A tryptophan on a β-strand marks the site addressed here on the DUF2249 domain-containing protein from Carboxydocella. Around it lie a helix bearing several acidic side chains, a tyrosine on a neighbouring strand, and short loops. The binder is a nanobody (VHH). All structures and binding effects described here are computed predictions, not experimental findings.

Target sequence: MSDWQVDLRNLHGQKKVERVKEVVSQVGPVDTLNIVFDRVDPVFTDEVVDILEENGFAWQPKGSEEGYYIQARRLH

Starting nanobody: EVQLQASGGGLVQPGGSLRLSCAASGITGILDFMSWYRQAPGKQREVVATILYSGRKSYQDSVEGRFTISRDMAKNTVYLQMNSLKPEDTAVYFCNAFLSDEGHKEYWGQGTQVTVSS

Predicted structure:
């Protein structure tokens, strides 16, 4: 079981999408993937969620004083 | 300042229905998402349903098809319609909201008890 983090805050446009696609292909069963955003963008959030669901992940948005992120786990 | 008020819990028989409400007040920005969580005795708090700003919804597998999350954006209120209730749905239900425009603030309401028992 591993914790993965993908930080999207320094990427732009399509590079964000490409980075998410790269990482989801590497995340194993029972691993946790945290995807960190600089700011909520509803259109982009939906794109990320589409990728997660297409790759068999459950997802939950979470907030903290340090930022906004989506926590995802591959379904068994 | 920002407050979440959850209500609508109660005692129902198996197969019954309840509708939970979570009203947010003191909001000066945009609600980025709202979720319902529940915590049964002796268990960890778990997410039940989430609605994103876009209207996209997510459900825990055990409640999908029975529970529906919805919202009234004019009132900053989310609802959880719970149908076909089972004893294993017994828990304290909490609402949660996140507002990034206000410094990435996460808010929790007080819980409302749902008890499903004969």
């Amino acid at each position: 079981m591993s914790d993965w983090q993908v930080d999207l805050r320094n990427l732009h446009g399509q590079k964000k999408v490409e980075r998410v696609k790269e990482v989801v292909s590497q995340v194993g069963p029972v691993d946790t993937l945290n995807i960190v955003f600089d700011r909520v963008d509803p259109v982009f959030t939906d794109e990320v969620v589409d990728i997660l669901e297409e790759n068999g992940f459950a997802w939950q948005p979470k907030g903290s004083e340090e930022g906004y992120y989506i926590q995802a786990r591959r379904l068994h | 300042e920002v407050q979440l008020q959850a209500s609508g819990g109660g005692l129902v028989q198996p197969g019954g229905s309840l509708r939970l409400s979570c009203a947010a007040s003191g909001i000066t920005g945009i609600l980025d998402f709202m979720s319902w969580y529940r915590q049964a005795p002796g268990k960890q708090r778990e997410v039940v349903a989430t609605i994103l700003y876009s209207g996209r919804k997510s459900y825990q597998d055990s409640v999908e098809g029975r529970f529906t999350i919805s919202r009234d954006m004019a009132k900053n209120t989310v609802y959880l319609q719970m149908n076909s209730l089972k004893p294993e749905d017994t828990a304290v239900y909490f609402c949660n909201a996140f507002l990034s425009d206000e410094g990435h603030k996460e808010y929790w309401g007080q819980g409302t008890q749902v008890t499903v028992s004969s």

Residues are numbered sequentially along each chain, not by an antibody scheme. At the start, the binder's CDR2 lies against target Trp59, Gln60 and Pro61 through Thr50, Leu52 and Ser58, and reaches the acidic helix through Ser54 and Arg56. Phe33 in CDR1 and Phe98 in CDR3 both meet target Tyr68. Each variant applies script-chosen swaps to the best design so far, called the incumbent.

With Y53N, S58T and E106S in place, the binder is predicted to outperform the starting design, and this variant becomes the incumbent. In CDR2, Asn53 gives up the tyrosine's contact with target Pro42. Thr58 keeps the serine's packing against target Trp59, adds a hydrogen bond to its backbone and reaches target Gln60. CDR3 position 106 only grazes target Gly63 either way. Threonine suits a strand and is a plausible source of the gain, but the swaps are not separated.

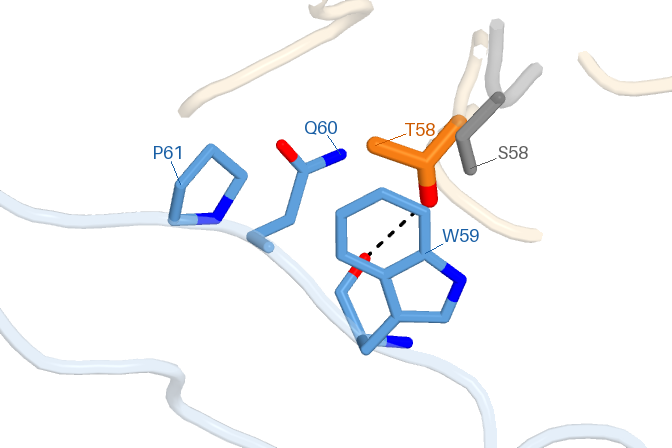
S58T beside target Trp59, Gln60 and Pro61, with the old side chain gray, the new one orange and target residues blue. Only one of the repeated predictions is pictured each time, with dashes for its possible hydrogen bonds; the description keeps to bonds found in a majority of the models.

If H104L were made, binding would probably improve, so this swap is carried forward. In CDR3, His104 rests against target Glu65, and leucine keeps that contact while also covering target Gly67. Glycine leaves its backbone exposed, which may offer a good seat for an aliphatic side chain.

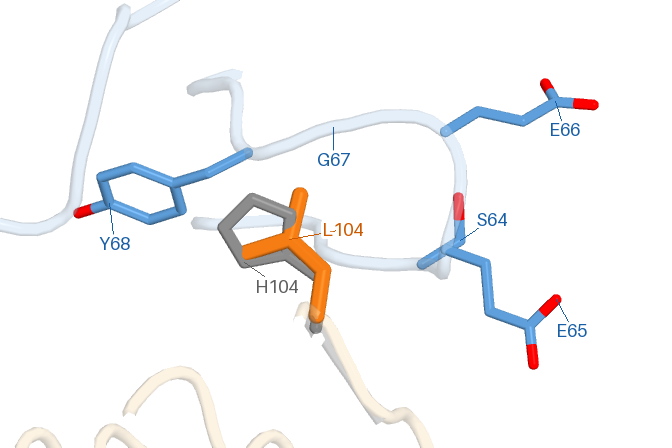
H104L beside target Ser64, Glu65 and Gly67.

In the F33L and Y59D variant, predicted recognition of the target is poorer, and the incumbent stays. Leu33 retains target Pro61 and Tyr68 but exchanges Lys62 for Val40, while binder position 59 remains at the fringe of target Gln60. Among other shifts, binder Leu52 leaves target Pro61 and binder Arg56 loses a salt bridge to target Asp46. Removing the aromatic ring may unsettle CDR2, although the added aspartate could also contribute.

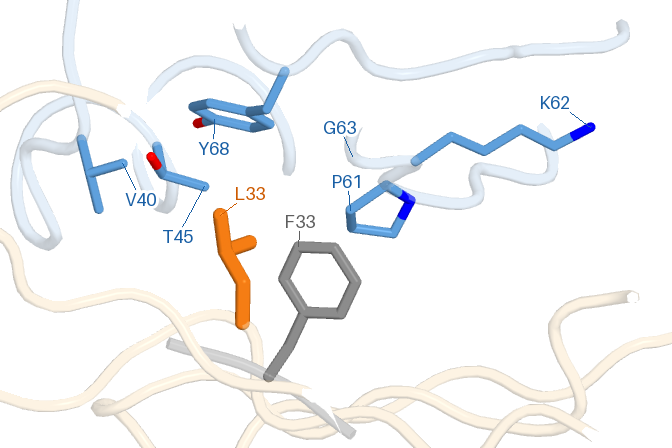
F33L among target Val40, Pro61, Lys62 and Tyr68.

Introducing D32Y and K105R is expected to raise binding, and both swaps join the incumbent. Tyr32 in CDR1 lies against target Val40, as the aspartate does, and Arg105 in CDR3 preserves the lysine's salt bridge to target Glu65. Binder Phe98 replaces Ser100 at target Val40, and binder Leu104 slips off Glu65. An aromatic ring plausibly suits valine better than a carboxylate does, but neither swap is tested alone.

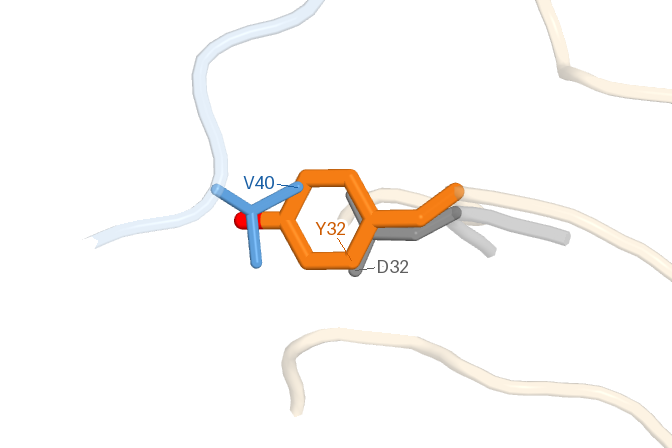
D32Y beside target Val40.

S54W appears to improve modelled binding and is kept. In the preceding design, binder Ser54 only brushes target Asp46. Tryptophan spreads across target Val40, Pro42, Thr45 and Asp46, and hydrogen-bonds to Asp46. Elsewhere, framework Asp61 reaches target Leu75, while binder Arg56 and Phe98 release target Val49 and Val40, respectively. The indole seems well matched to this junction of loop and helix, offering both a broad nonpolar face and a hydrogen-bond donor.

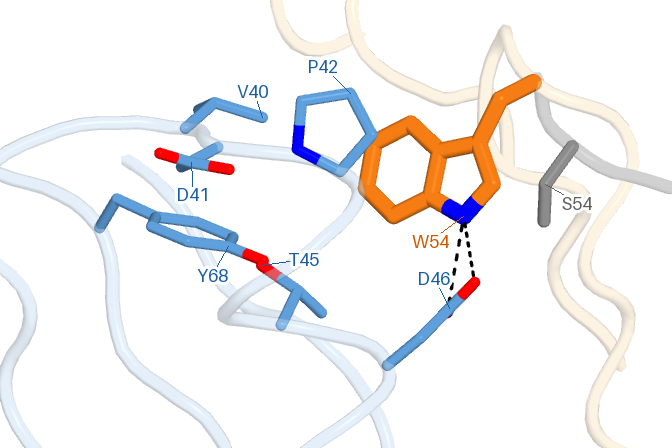
S54W among target Val40, Pro42, Thr45 and Asp46.

With F33K, R56N and Y59R in place, the binder is predicted to fall far short of the incumbent. The swaps remove the Phe33 ring from target Pro61, Lys62 and Tyr68, and take away Arg56, which pairs with target Asp46, Asp50 and Glu53 and leans on Trp59. Binder Tyr59 has little contact to lose. The variant cannot be placed reliably on the target, so its contacts are unknown, and no single swap can be blamed.

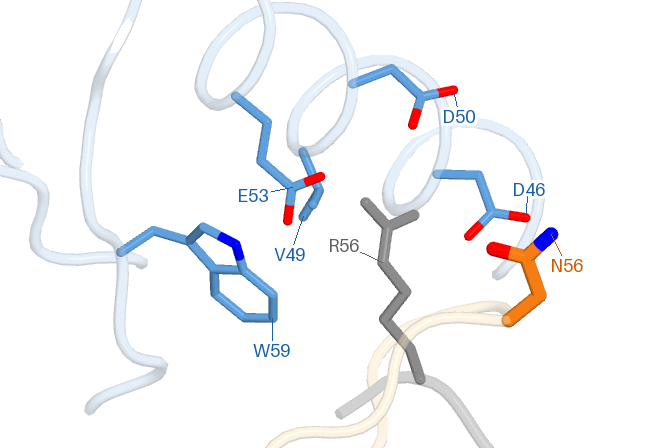
R56N near target Asp46, Asp50, Glu53 and Trp59.

If L104H were made, binding would probably be compromised, so leucine stays. The restored histidine loses the packing on target Gly67 and only skims Ser64 and Glu65, while binder Phe98 comes away from target Tyr68. This reversal agrees with the forward swap and suggests that leucine helps seat CDR3.

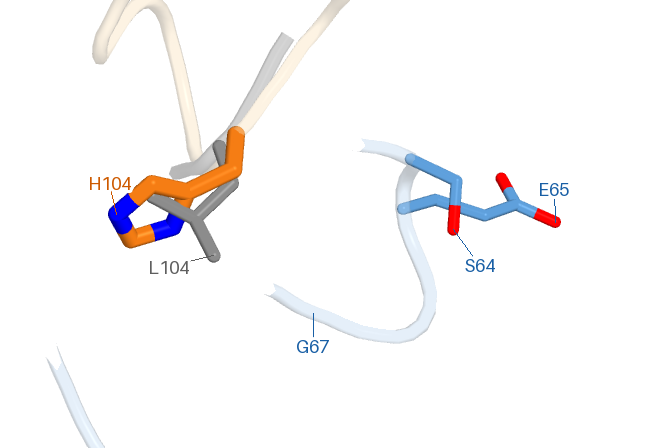
L104H beside target Ser64, Glu65 and Gly67.

In the R105H variant, predicted recognition is essentially intact, and the incumbent is retained. The arginine's salt bridge to target Glu65 gives way to a glancing contact. That ion pair evidently adds little, perhaps because water competes effectively for both charges.

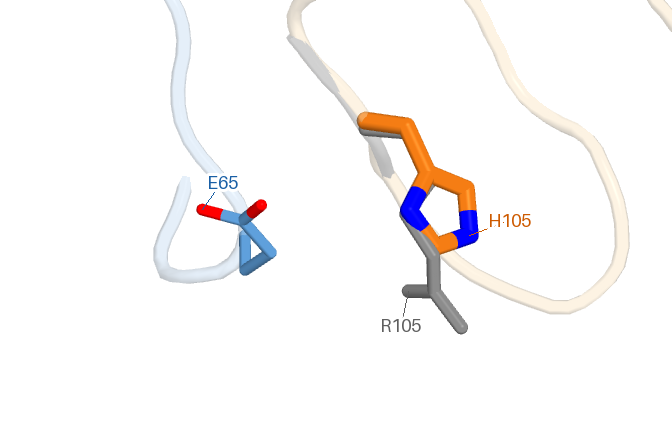
R105H beside target Glu65.

Introducing R56D is expected to lower binding sharply, and the swap is dropped. No dependable model of the complex emerges. Aspartate would put a negative charge where binder Arg56 pairs with target Asp46, Asp50 and Glu53, so attraction probably turns into repulsion.

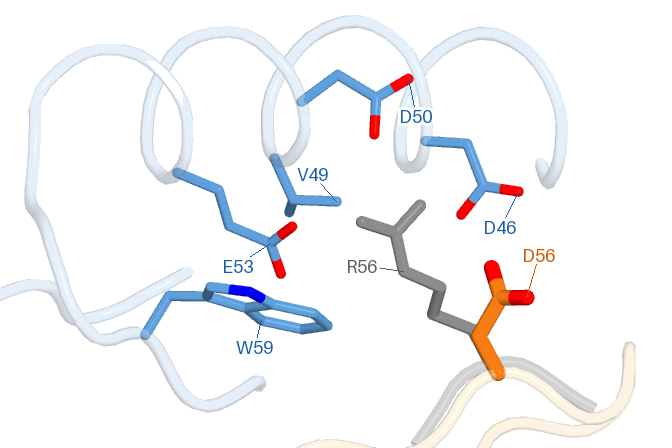
R56D laid onto the earlier design's pose, near target Asp46, Asp50 and Glu53.

Together, W54S, T58S and L104P appear to impair modelled binding, and none is kept. Binder Ser54 holds the hydrogen bond to target Asp46 but none of the indole's packing. Ser58 still bonds to the backbone of target Trp59 but loses Gln60, and Pro104 meets target Val40 instead of Gly67. Other losses include the hydrogen bond from framework Tyr37 to target Lys62. The cost may be spread over several positions.

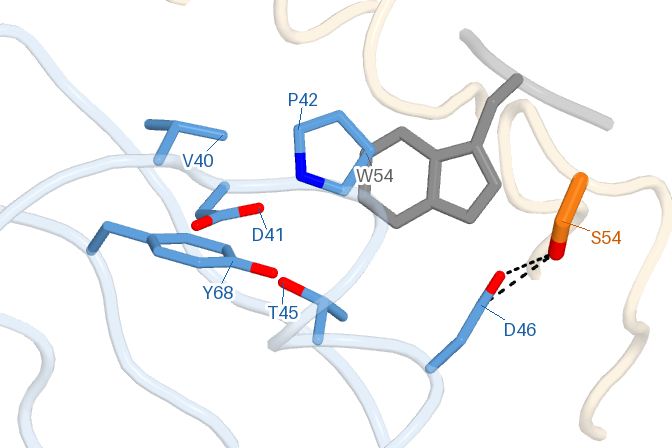
W54S among target Val40, Pro42, Thr45 and Asp46.

With R105W in place, the binder is predicted to roughly match the incumbent, which stays. The salt bridge to target Glu65 disappears, and the tryptophan finds no lasting partner. Since histidine is tolerated too, binder position 105 seems to need neither a positive charge nor a particular shape.

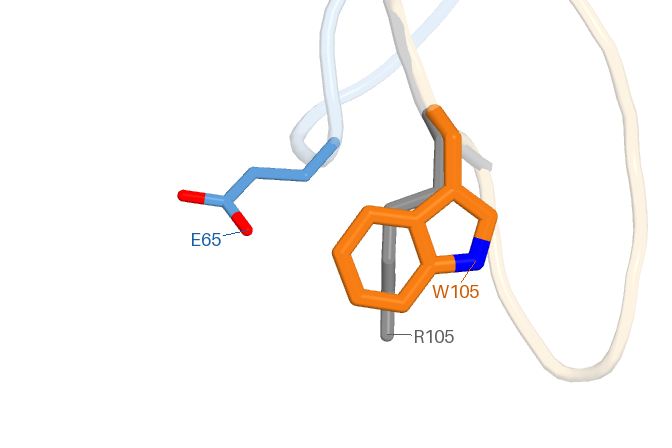
R105W beside target Glu65.

If F33I were made, binding would probably be severely compromised, so phenylalanine remains. Binder Phe33 sits against target Pro61, Lys62 and Tyr68, whereas the isoleucine variant has no trustworthy bound arrangement. A flat aromatic ring packs well against proline and tyrosine, and a smaller, branched side chain may be unable to substitute. The leucine and lysine variants fit this reading, though both carry other swaps.

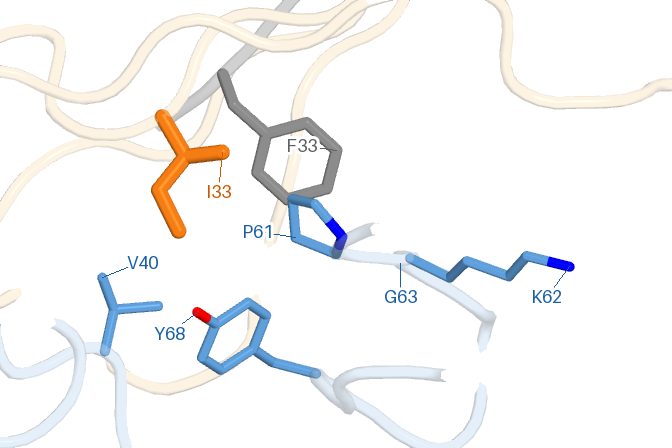
F33I among target Pro61, Lys62 and Tyr68.

In the Y32F, W54S and S106D variant, predicted recognition is much poorer, and the swaps are discarded. Binder Phe32 still meets target Val40, Ser54 keeps only the hydrogen bond to target Asp46, and Asp106 settles against target Ser64, which serine merely grazes. Binder Tyr37, Thr58 and Asp61 lose target Lys62, Gln60 and Leu75, respectively. The missing indole probably matters, and a new carboxylate near an acidic loop may add to the cost, but the contacts do not fully explain its size.

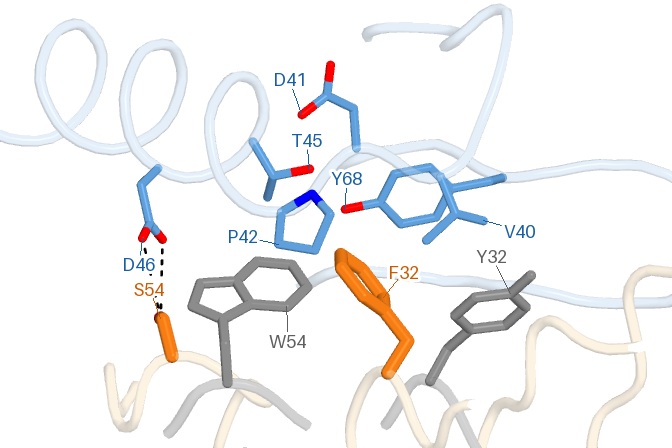
W54S and Y32F near target Val40, Pro42, Asp46 and Tyr68.

Introducing W54K is expected to lower binding, so tryptophan stays. Binder Lys54 touches target Pro42 but gives up Val40, Thr45 and Asp46, forming no salt bridge despite the nearby acid. Binder Thr58 also loses target Gln60. Broad surface coverage seems to count for more here than positive charge.

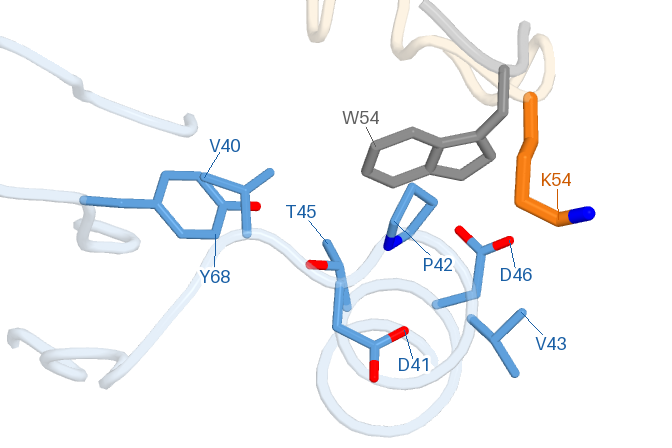
W54K among target Val40, Pro42, Thr45 and Asp46.

S106T appears to have no appreciable effect on modelled binding and is not adopted. Serine and threonine both sit just at the edge of target Gly63 and Ser64, so the added methyl group presumably has little to engage.

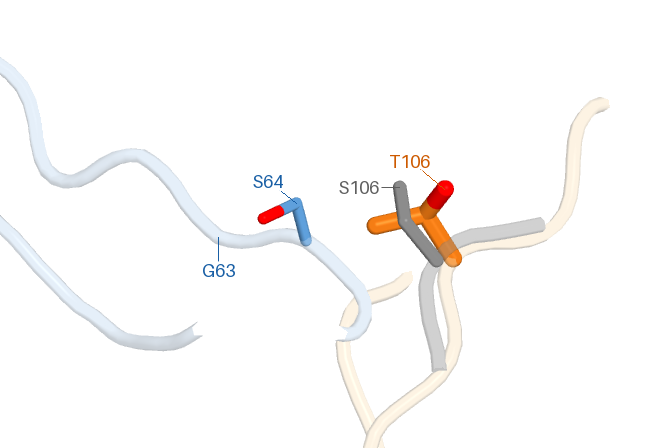
S106T beside target Gly63 and Ser64.

With R56Y in place, the binder is predicted to underperform the incumbent by a wide margin, and arginine is retained. The variant's position on the target is unresolved. Tyrosine could in principle pack against target Trp59, but it cannot replace the salt bridges to Asp46, Asp50 and Glu53. Together with the aspartate and asparagine variants, this points to a need for arginine's charge and reach.

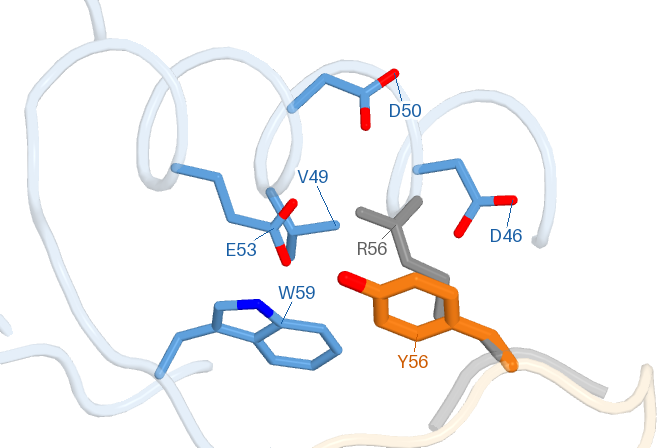
R56Y laid onto the earlier design's pose, near target Asp46, Asp50, Glu53 and Trp59.

If L52N were made, binding would probably be greatly weakened, so the swap is set aside. Binder Leu52 nestles against target Trp59 and Pro61, and no convincing complex is obtained with asparagine. The side chains are similar in size, which suggests that the penalty comes from placing a polar amide on a nonpolar patch.

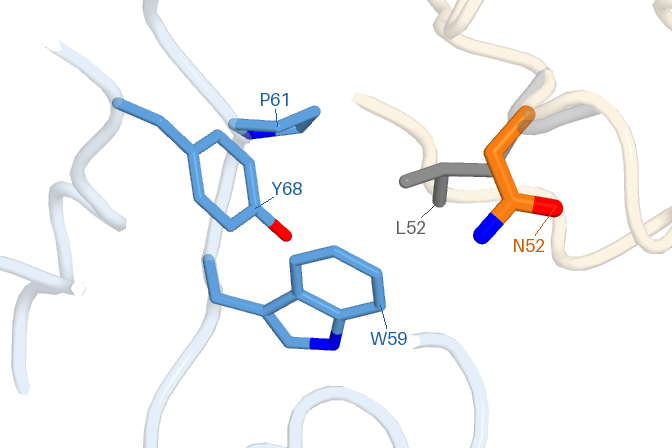
L52N laid onto the earlier design's pose, near target Trp59, Pro61 and Tyr68.

In the T50K variant, predicted recognition is far poorer, and threonine stays. Lys50 keeps the hydrogen bond to target Gln60 and the contact with Pro61, and even adds packing on Gln60 and a bond to the Pro61 backbone. Binder Tyr32 and Arg56 also gain contacts. However, framework Tyr37 and Val47 lose target Lys62 and Gln60, and binder Trp54 no longer packs against target Asp46. A long, charged side chain may crowd the interface and be costly to bury, whatever local contacts it adds.

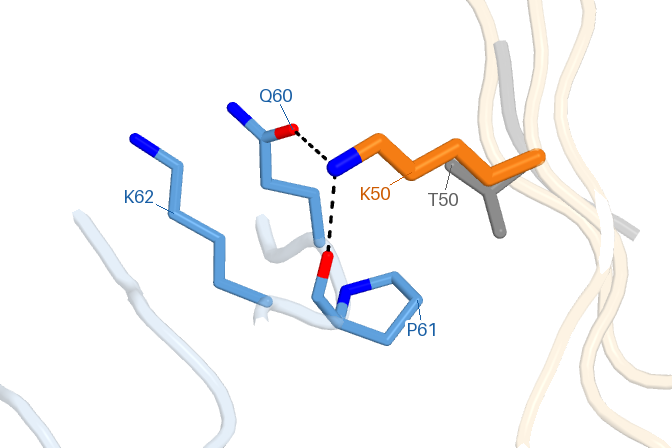
T50K beside target Gln60, Pro61 and Lys62.

Introducing T58H and L104Y is expected to lower binding steeply, and the incumbent stands. Binder His58 keeps the packing and backbone bond at target Trp59 and gains another hydrogen bond there, but loses Gln60. Binder Tyr104 retains target Gly67 and extends to Val40, bonding to its backbone. Binder Ser35 gains a hydrogen bond to target Gln60, while Tyr37 loses its bond to target Lys62. These contacts do not explain so large a drop, although excess bulk at either position is a possibility.

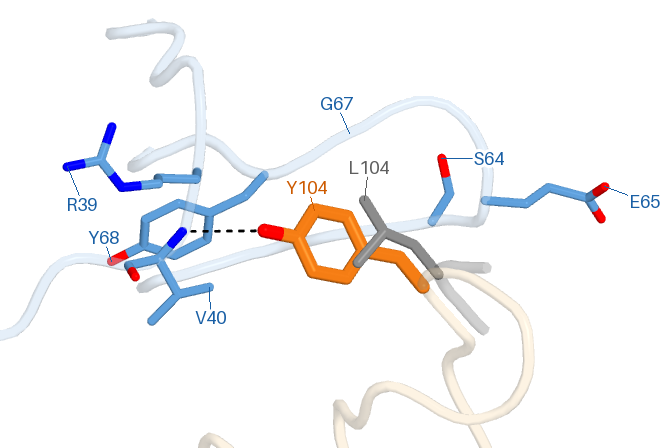
L104Y among target Val40, Glu65, Gly67 and Tyr68.

The best design overall is the incumbent established by S54W, which carries D32Y, Y53N, S54W, S58T, H104L, K105R and E106S. It is predicted to bind far better than the starting nanobody, and its interface is modelled with confidence.

Final nanobody: EVQLQASGGGLVQPGGSLRLSCAASGITGILYFMSWYRQAPGKQREVVATILNWGRKTYQDSVEGRFTISRDMAKNTVYLQMNSLKPEDTAVYFCNAFLSDEGLRSYWGQGTQVTVSS

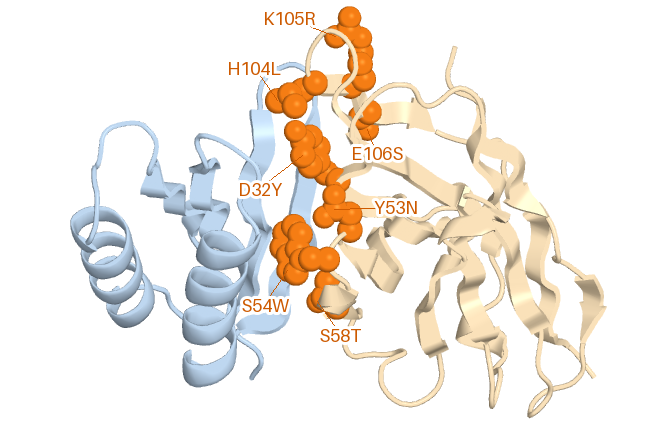
The whole final complex, with the target pale blue, the binder pale orange and side chains that differ from the start as orange spheres.

The predictions favor a binder that covers the target strand from Trp59 to Lys62 while engaging the adjacent acidic helix. On the strand, that means an aromatic Phe33 against target Pro61 and Tyr68, a hydrophobic Leu52 against target Trp59 and Pro61, and a small, polar Thr50 at target Gln60. At the helix, it means a long, positive Arg56 for target Asp46, Asp50 and Glu53, and a broad Trp54 spanning target Val40, Pro42, Thr45 and Asp46. In CDR3, leucine is preferred at position 104, over target Gly67. Binder Thr58 and Tyr32 are reasonable to keep, although their support comes only from combined swaps, while positions 105 and 106 tolerate the single swaps tried.

The predictions disfavor removing the positive charge at binder position 56, the ring at 33 or the indole at 54, making position 52 polar, and placing a long, charged residue at 50. Enlarging 58 and 104 together is also best avoided, since added hydrogen bonds do not by themselves bring stronger predicted binding at this site.